# Antibody design review: a ribbon-helix-helix target

The target was a ribbon-helix-helix domain-containing protein from Sphingomonadales.

Target sequence: MPPAYRPPVKRSVTIAGHPTSISLEPMFWDALEAEAARQALPVNALVARIDVERMEADDPPNLTSAIRQWLWRSRPGQIAP

Starting antibody Fv, numbered sequentially along each chain: VH: QVQLLESGAELARPGASVKLSCKASGYTFTDYYMQWVRQRPGQGLEWIGAIFPGNGYTRYSQKFKGKATLTADTSSSTASMQLSSLASEDSAVYYCARLGGNEHYWGQGTSVTVSS VL: DIQMTQSPSSLSASLGGKVTITCKANQDILGFLAWYQHKPGKGPRLLIYYSSNLASGISSRFSGSGSGRDYSFSISNLEPEDAATYYCLQGLRRAYTFGGGTKLEIK

Computed backbone of the complex, before any changes:
């Protein structure tokens, strides 16, 4: 059986014409790809939007943290008690 | 199916306030921004602002800061916009909308008429 | 706020023809631009999203292109129902901005 926890996977994502290295666990890559497909957008477009949004915070998290937080808030039925 | 149902037409005098409502159904209300847009007679569409009902976060066009106040009631899935200090230039049709991605949903529009 | 300059403000064209409308942003909007059709008494209708993708149920007579700050929208094989006002909308940030609109008349 596959392990319950998996290490992050590094991928290059082009944002505004610039390659950006992002490390996310497979479960978050899968969720990000599923959401991009649901919106009919390329993954890099969705990541670029998240990147712009995170910079509006008073103390912006790094991009990988912002992506995980964004996925948590966007996932129906995943409301932490 | 997604529906946005807006409140009825409003007639107001200059200096008054009105509150417009938009009841959402067919999706998880707290997961998407609700946008507000107006169209004055003979003019183009103007974006007013947006609210995220999940946490109450709002954004406003610079033009509408101080004019519009957005709220959301998650128990009734209803977004509201209060327009204050009404003037004749505020006479318009006001829309709520859920924008973004490959799908869009618009309310039917609420007419606001400001006359002395 | 991001400013959108849409041109022309109006145009007239013959049935079966082609028209092109442009929008220019005052900063890079990374392809986050939609095109809407608006007719009196109806809500706006989404035609194009993410600069070039057709919305669900929209004819391939409508098309969009562009990147960065400069975007174009075209209607080919014009039909009487295409008479409307067309708007671009930038959606990069939550503070969206419409272009000024283009009124299309069909002769």
């Amino acid at each position: 059986m596959p392990p319950a926890y998996r290490p992050p996977v590094k991928r290059s994502v082009t944002i505004a014409g610039h390659p950006t290295s992002i490390s996310l666990e497979p479960m978050f890559w899968d969720a990000l790809e599923a959401e991009a497909a649901r919106q009919a957008l390329p993954v890099n477009a969705l990541v670029a939007r998240i990147d712009v949004e995170r910079m509006e915070a008073d103390d912006p998290p790094n991009l990988t943290s912002a992506i995980r937080q964004w996925l948590w808030r966007s996932r129906p039925g995943q409301i932490a008690p | 199916q997604v529906q946005l149902l807006e409140s009825g037409a409003e007639l107001a005098r200059p200096g008054a306030s009105v509150k417009l409502s938009c009841k959402a159904s067919g999706y998880t209300f707290t997961d998407y921004y609700m946008q507000w847009v107006r169209q004055r007679p003979g003019q183009g569409l103007e974006w007013i602002g947006a609210i995220f009902p999940g946490n109450g976060y709002t954004r406003y066009s610079q033009k509408f800061k101080g004019k519009a106040t957005l709220t959301a009631d998650t128990s009734s899935s209803t977004a509201s916009m209060q327009l204050s200090s009404l003037a004749s230039e505020d006479s318009a049709v006001y829309y709520c909308a859920r924008l973004g991605g490959n799908e869009h949903y618009w309310g039917q529009g609420t007419s606001v008429t400001v006359s002395s | 706020d991001i400013q959108m300059t849409q041109s022309p403000s109006s145009l007239s064209a013959s049935l079966g023809g082609k028209v092109t409308i442009t929008c220019k942003a005052n900063q890079d909007i990374l392809g986050f631009l939609a095109w809407y059709q608006h007719k009196p008494g109806k809500g706006p209708r989404l035609l194009i999203y993410y600069s070039s993708n057709l919305a669900s149920g929209i004819s391939s007579r409508f098309s969009g292109s562009g990147s960065g700050r400069d975007y174009s929208f075209s209607i080919s094989n014009l039909e009487p129902e295409d008479a409307a006002t067309y708007y671009c909308l930038q959606g990069l940030r939550r503070a969206y901005t419409f272009g000024g609109g283009t009124k299309l008349e069909i002769k």

All structures and shifts in binding described here were computed predictions, and none was checked by experiment.

## The light chain at target Leu41, Pro42 and Ala45

The first mutant carried light Tyr50→Leu, and its predicted binding was much weaker than that of the starting baseline. In CDR-L2, the tyrosine had rested against target Leu41, Pro42 and Ala45. The mutant could not be placed reliably, but a branched side chain may have covered this nonpolar patch less well than a flat ring.

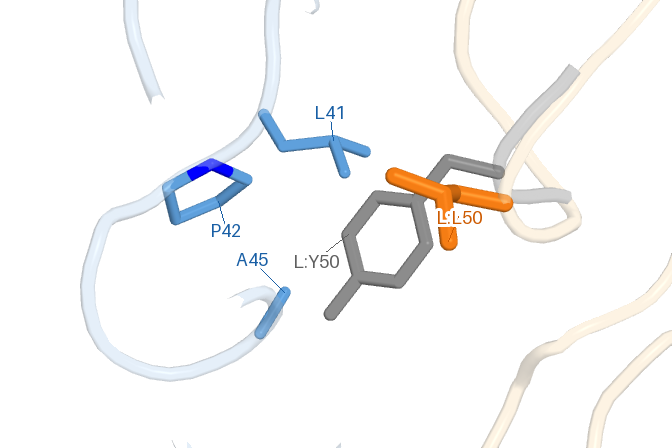
Light Tyr50→Leu overlaid on the earlier pose, with the old side chain gray, the new one orange, and target Leu41, Pro42 and Ala45 blue. Each close-up shows one of several predicted models, with close polar atoms joined by dashes; only those that persist from model to model count as bonds in the text.

Combining heavy Asn102→Asp, light Tyr50→Leu and light Arg94→Ser also made predicted binding much weaker. Heavy Asn102 had touched target Ala40, and light Arg94 had formed a salt bridge with target Glu53. No dependable pose emerged, and since the leucine alone had been so costly, the other changes could not be judged.

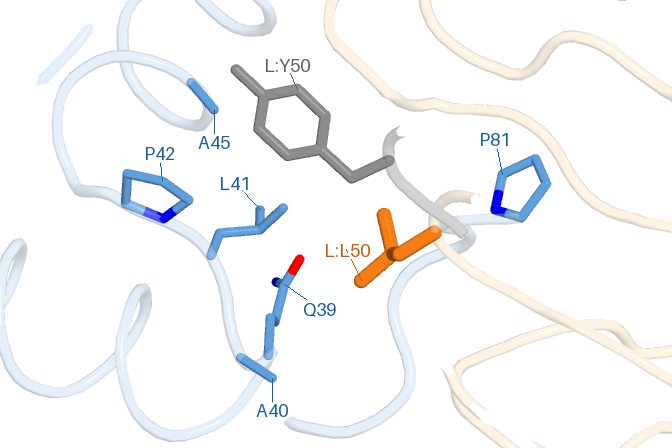
Light Tyr50→Leu with target Gln39, Ala40, Leu41, Pro42 and Ala45.

## Around target Arg38, Gln39 and Ala40

Heavy Gly100→Tyr left predicted binding about the same. The CDR-H3 glycine had lacked a steady contact, whereas the tyrosine hydrogen-bonded to target Glu35 and lay against target Gln39 and Gly77 in a shifted pose. These added contacts brought no clear benefit, and the change was dropped.

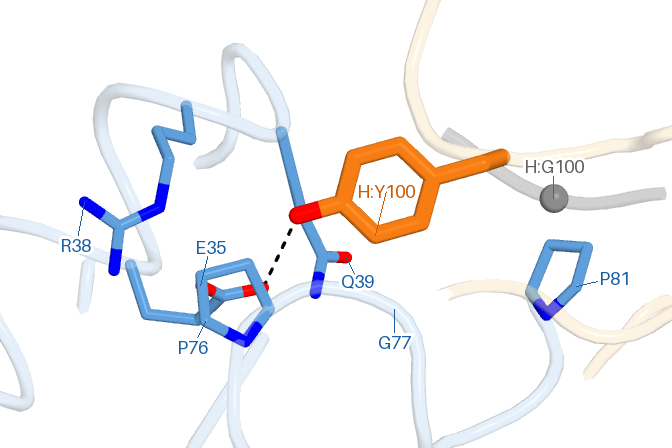
Heavy Gly100→Tyr with target Glu35, Arg38, Gln39 and Gly77.

With light Asn53→Tyr, predicted binding was again essentially unchanged, so the baseline stood. The asparagine's hydrogen bond to the target Ala40 backbone gave way to packing against target Pro42. As the pose moved, light Tyr49 took over bonding to that backbone and met target Leu41, possibly compensating for the loss.

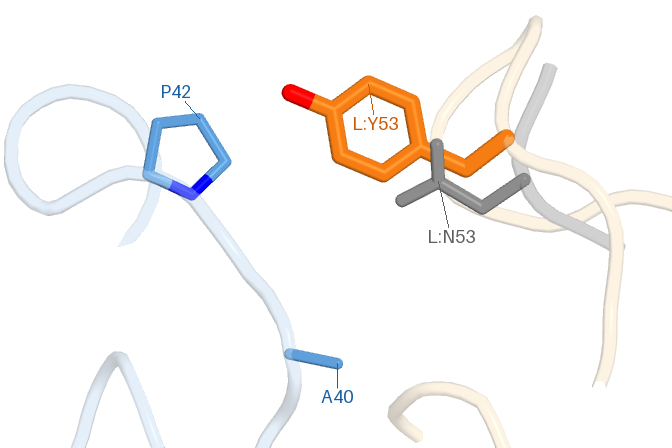
Light Asn53→Tyr with target Ala40 and Pro42.

## CDR-H1, and CDR-L3 along the target helix from Arg49 to Glu56

Heavy Asp31→Ser, heavy Tyr32→Ala and light Arg93→Gly together gave weaker predicted binding. Heavy Asp31 had only grazed target Ser74 and Pro76, but heavy Tyr32 had hydrogen-bonded to target Arg38, and light Arg93 had lain against target Val52 while pairing with target Glu56. Removing either larger side chain could have mattered, though the new pose was too uncertain to interpret.

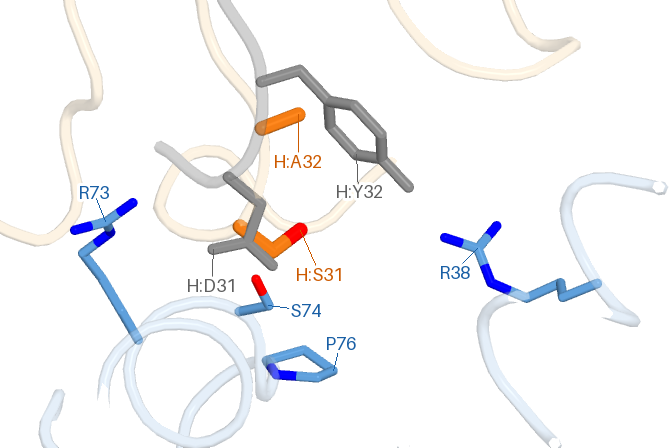
Heavy Asp31→Ser and Tyr32→Ala with target Arg38, Arg73, Ser74 and Pro76.

For light Gly91→Thr, Arg93→Asn and Arg94→Tyr, predicted binding was much weaker. The glycine's backbone had hydrogen-bonded to target Arg49, and the arginines had paired with target Glu56 and Glu53. Losing positive charge opposite this acidic helix face was a plausible cause, but the mutant had no reliable pose and isolated no single change.

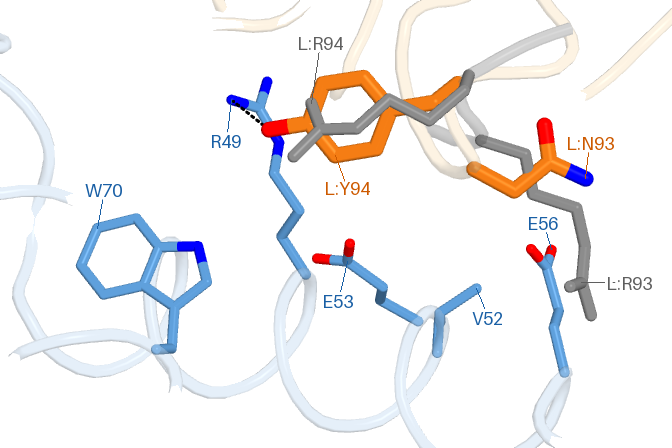
Light Arg94→Tyr and Arg93→Asn with target Arg49, Val52, Glu53 and Glu56.

A mutant with heavy Asn102→Gly, light Tyr49→Met and light Arg94→Tyr roughly matched the baseline in predicted binding and was not kept. The first two changes gave up packing against target Ala40, and the third traded the salt bridge to target Glu53 for a faint touch on target Glu56. In the shifted pose, light Phe32 reached target Leu41 and light Tyr96 hydrogen-bonded to target Arg49, perhaps making up the difference.

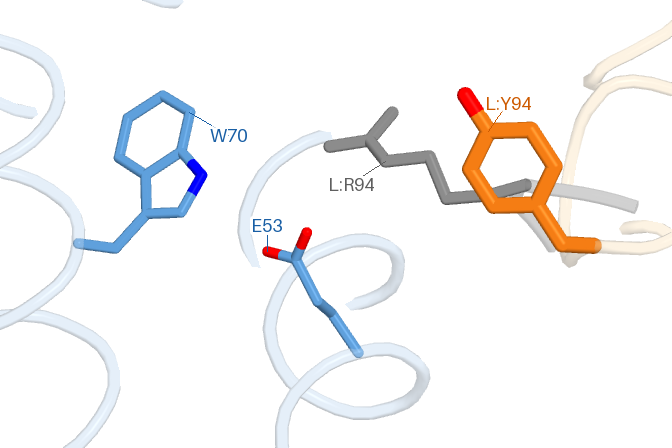
Light Arg94→Tyr with target Glu53 and Trp70.

Light Arg93→Trp on its own weakened predicted binding. Arginine had offered both an aliphatic stem for target Val52 and a charged tip for target Glu56. The mutant's placement was uncertain, but a rigid, neutral ring probably suited this mixed surface less well.

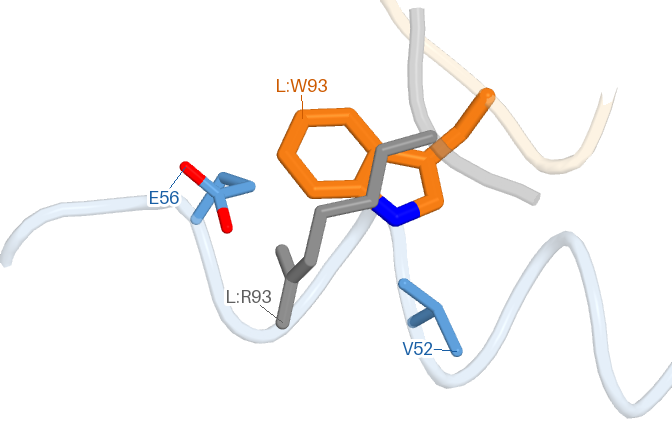
Light Arg93→Trp with target Val52 and Glu56.

After light Leu92→Phe, predicted binding was much weaker, and the starting design remained the baseline. The leucine had sat against target Val52. The larger ring may have crowded that spot, although there was no trustworthy pose to show it.

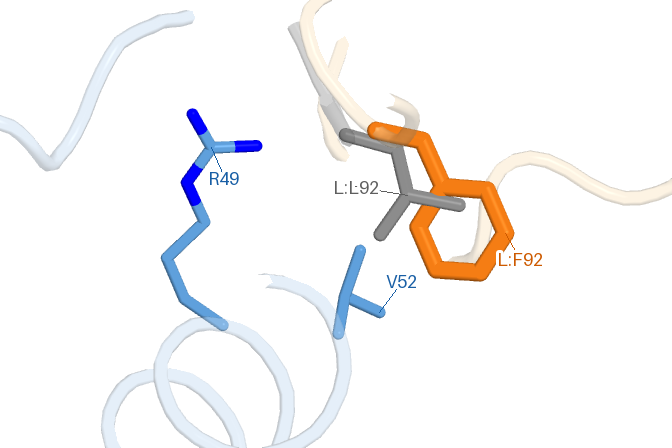
Light Leu92→Phe with target Arg49 and Val52.

## Facing target Arg49

Heavy Leu99→Glu made little difference to predicted binding and was set aside. The leucine had no stable target contact, while the glutamate formed a salt bridge with target Arg49. The cost of stripping water from the charges may have cancelled their attraction.

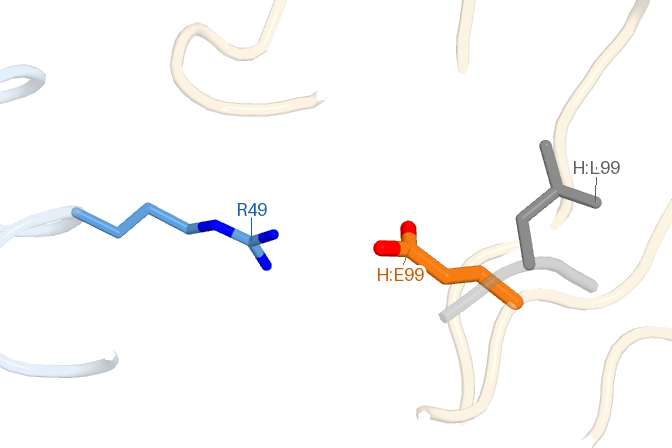
Heavy Leu99→Glu with target Arg49, the old binder overlaid on the new pose.

Light Gly91→Thr alone made predicted binding stronger, and this mutant became the baseline. Threonine kept the backbone hydrogen bond to target Arg49 and also bonded to it through its hydroxyl. The pose shifted, letting heavy Tyr33 hydrogen-bond to target Glu56 while heavy Tyr57 packed against that residue and bonded to its backbone. In hindsight, the earlier CDR-L3 triple mutant had probably suffered from its arginine replacements.

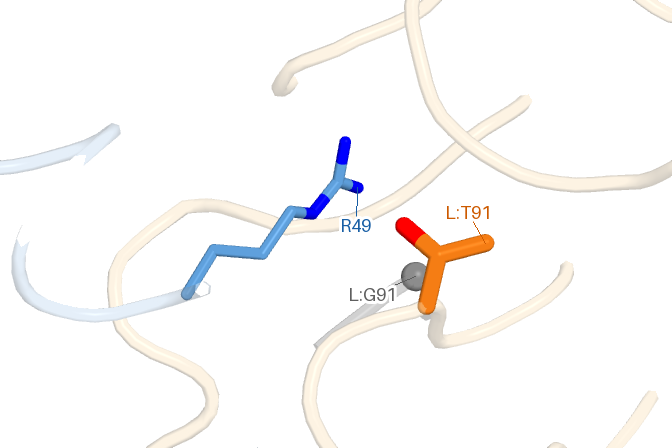
Light Gly91→Thr with target Arg49.

## CDR-H1 and the light-chain loops

With heavy Met34→Ile, predicted binding stayed about level, and methionine was retained. Neither side chain made lasting contact with the target, consistent with a conservative swap away from the binding surface.

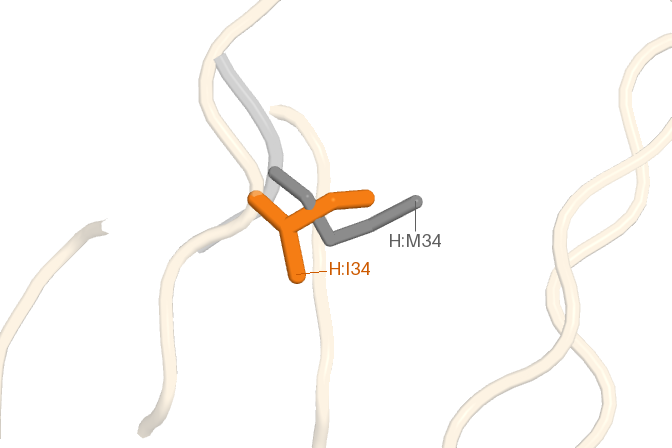
Heavy Met34→Ile, with no target residue near enough to draw.

Light Leu30→Met, Asn53→Gly and Thr91→Val together left predicted binding much weaker. Light residue 30 moved from target Ala16 to target Val52, and the glycine lost the hydrogen bond to the target Ala40 backbone. Valine, shaped like threonine but lacking its hydroxyl, held target Arg49 only through the backbone. The lost polar contacts may have been responsible, but their shares could not be separated.

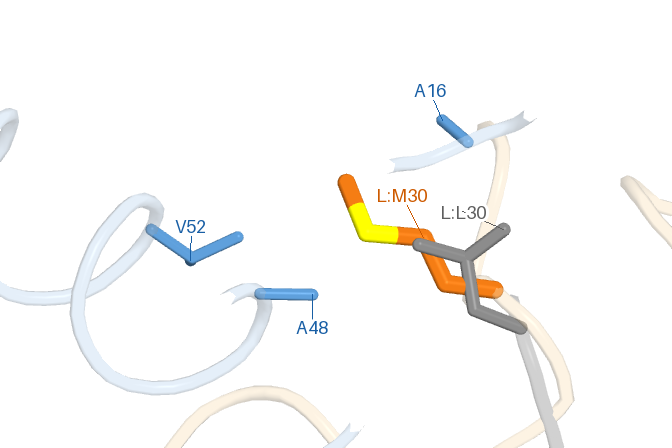
Light Leu30→Met with target Ala16, Ala48 and Val52.

## The heavy chain near target Arg73 and Ser74

Heavy Asp31→Ile strengthened predicted binding and joined light Thr91 in the baseline. Aspartate had packed against target Arg73, which isoleucine merely brushed, and elsewhere heavy Arg59 came to rest on target Glu56. These contacts did not readily explain the gain.

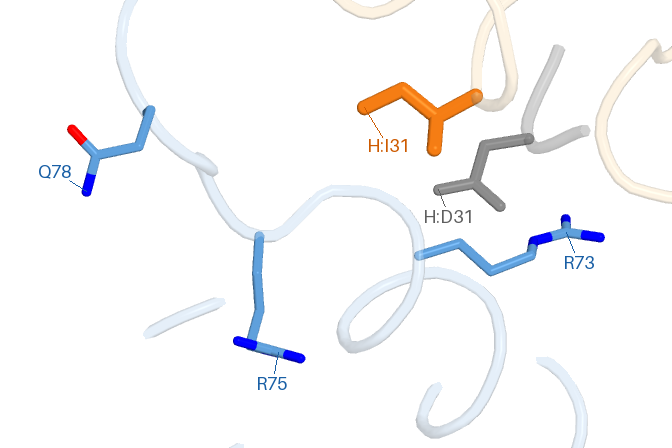
Heavy Asp31→Ile with target Arg73, Arg75 and Gln78.

Heavy Phe52→Tyr produced no appreciable shift in predicted binding, so the baseline held. In CDR-H2, packing against target Arg73 was replaced by a hydrogen bond to it, apparently an even trade.

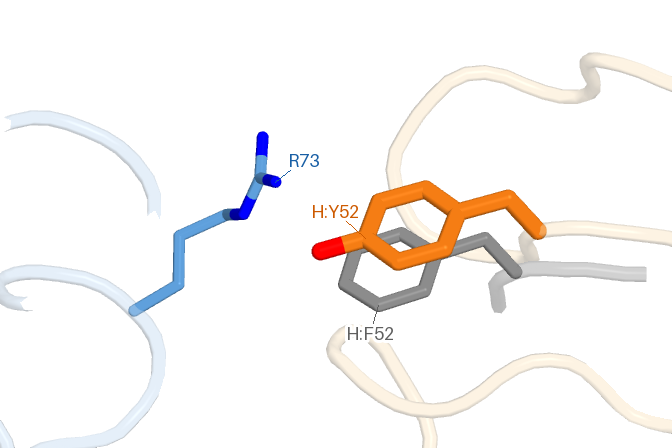
Heavy Phe52→Tyr with target Arg73.

Predicted binding of the heavy Tyr33→Glu mutant was weaker. The tyrosine by then only skimmed target Glu56, and the glutamate found no steady partner. The pose moved, breaking the contacts of heavy Tyr57 and Arg59 with target Glu56 and the side-chain bond from light Thr91 to target Arg49. Those losses seemingly outweighed new packing by heavy Ile31 on target Pro76 and restored contacts of light Tyr49 with target Ala40 and light Arg93 with target Glu56.

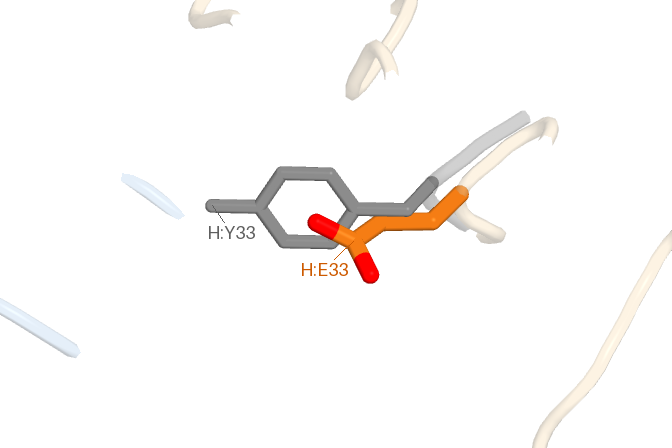
Heavy Tyr33→Glu, the old binder overlaid on the new pose, with no target residue near enough to draw.

When heavy Tyr33→Glu, Phe52→Tyr and Gly100→Leu were combined, predicted binding was stronger, and all three entered the baseline. Heavy Glu33 still lacked a partner. Heavy residue 52 left target Arg73 to pack against target Ser74 and hydrogen-bond to its backbone, while heavy Leu100 lay against target Arg38 and Gln39, where glycine had only grazed target Arg49.

In the shifted pose, heavy Ile31 bonded through its backbone to target Arg38 and touched target Pro76, and heavy Asn55 bonded to the target Arg73 backbone. Heavy Tyr57 lost its bond to target Glu56, heavy Arg59 its packing there, and heavy Asn102 its packing on target Gln39. Neither the glutamate nor the tyrosine had helped alone, but the leucine was never tried separately, so the gain could have come from it or from the combination.

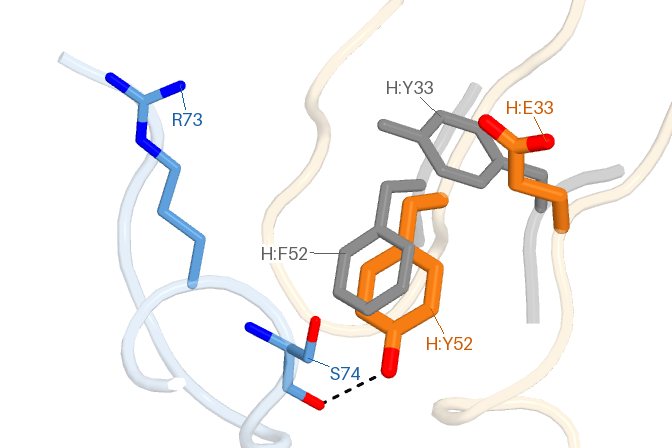
Heavy Phe52→Tyr and Tyr33→Glu with target Arg73 and Ser74, the old binder overlaid on the new pose.

## CDR-L2 at target Pro42

Light Tyr50→Phe left predicted binding about where it was and was not adopted. Phenylalanine covered target Leu41, Pro42 and Ala45 just as tyrosine had. Set beside the earlier leucine mutant, this suggested that the ring mattered and its hydroxyl was dispensable.

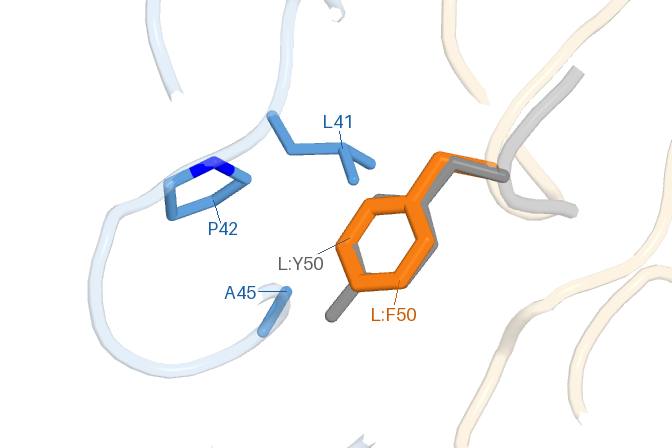
Light Tyr50→Phe with target Leu41, Pro42 and Ala45.

## The whole interface

The best design carried light Gly91→Thr with heavy Asp31→Ile, Tyr33→Glu, Phe52→Tyr and Gly100→Leu. Its predicted binding was much stronger than the starting design's, and its interface was modelled with confidence.

Final sequence: VH: QVQLLESGAELARPGASVKLSCKASGYTFTIYEMQWVRQRPGQGLEWIGAIYPGNGYTRYSQKFKGKATLTADTSSSTASMQLSSLASEDSAVYYCARLLGNEHYWGQGTSVTVSS VL: DIQMTQSPSSLSASLGGKVTITCKANQDILGFLAWYQHKPGKGPRLLIYYSSNLASGISSRFSGSGSGRDYSFSISNLEPEDAATYYCLQTLRRAYTFGGGTKLEIK

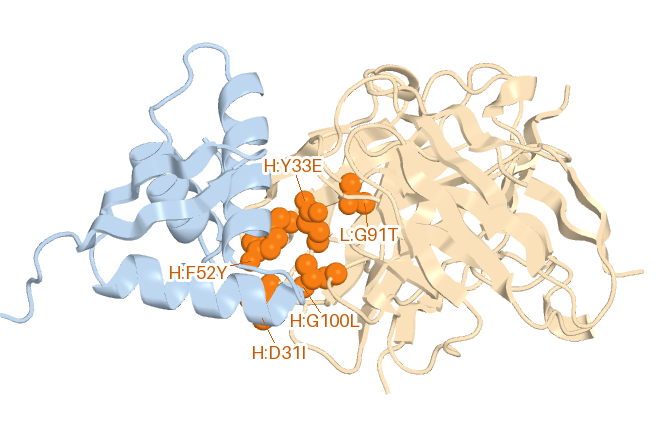
The final complex, with the target pale blue, the binder pale orange and side chains that differ from the start as orange spheres.

On the light chain, the predictions favored an aromatic ring at position 50 over target Leu41, Pro42 and Ala45, leucine at 92 against target Val52, and arginine at 93 near target Val52 and Glu56. They also favored a small polar threonine at light 91 beside target Arg49, although only its backbone bond remained in the final model. Light Arg94 paired with target Glu53 but was replaceable in one combination.

On the heavy chain, they favored nonpolar isoleucine at 31 and, as a set, Glu33, Tyr52 and Leu100, with the chain engaging target Arg38, Gln39 and the stretch from target Arg73 to Gln78. They argued against leucine at light 50, bulky aromatics at light 92 or 93, removing both CDR-L3 arginines, and introducing heavy Glu33 alone. A new salt bridge or hydrogen bond was not in itself enough to make predicted binding stronger.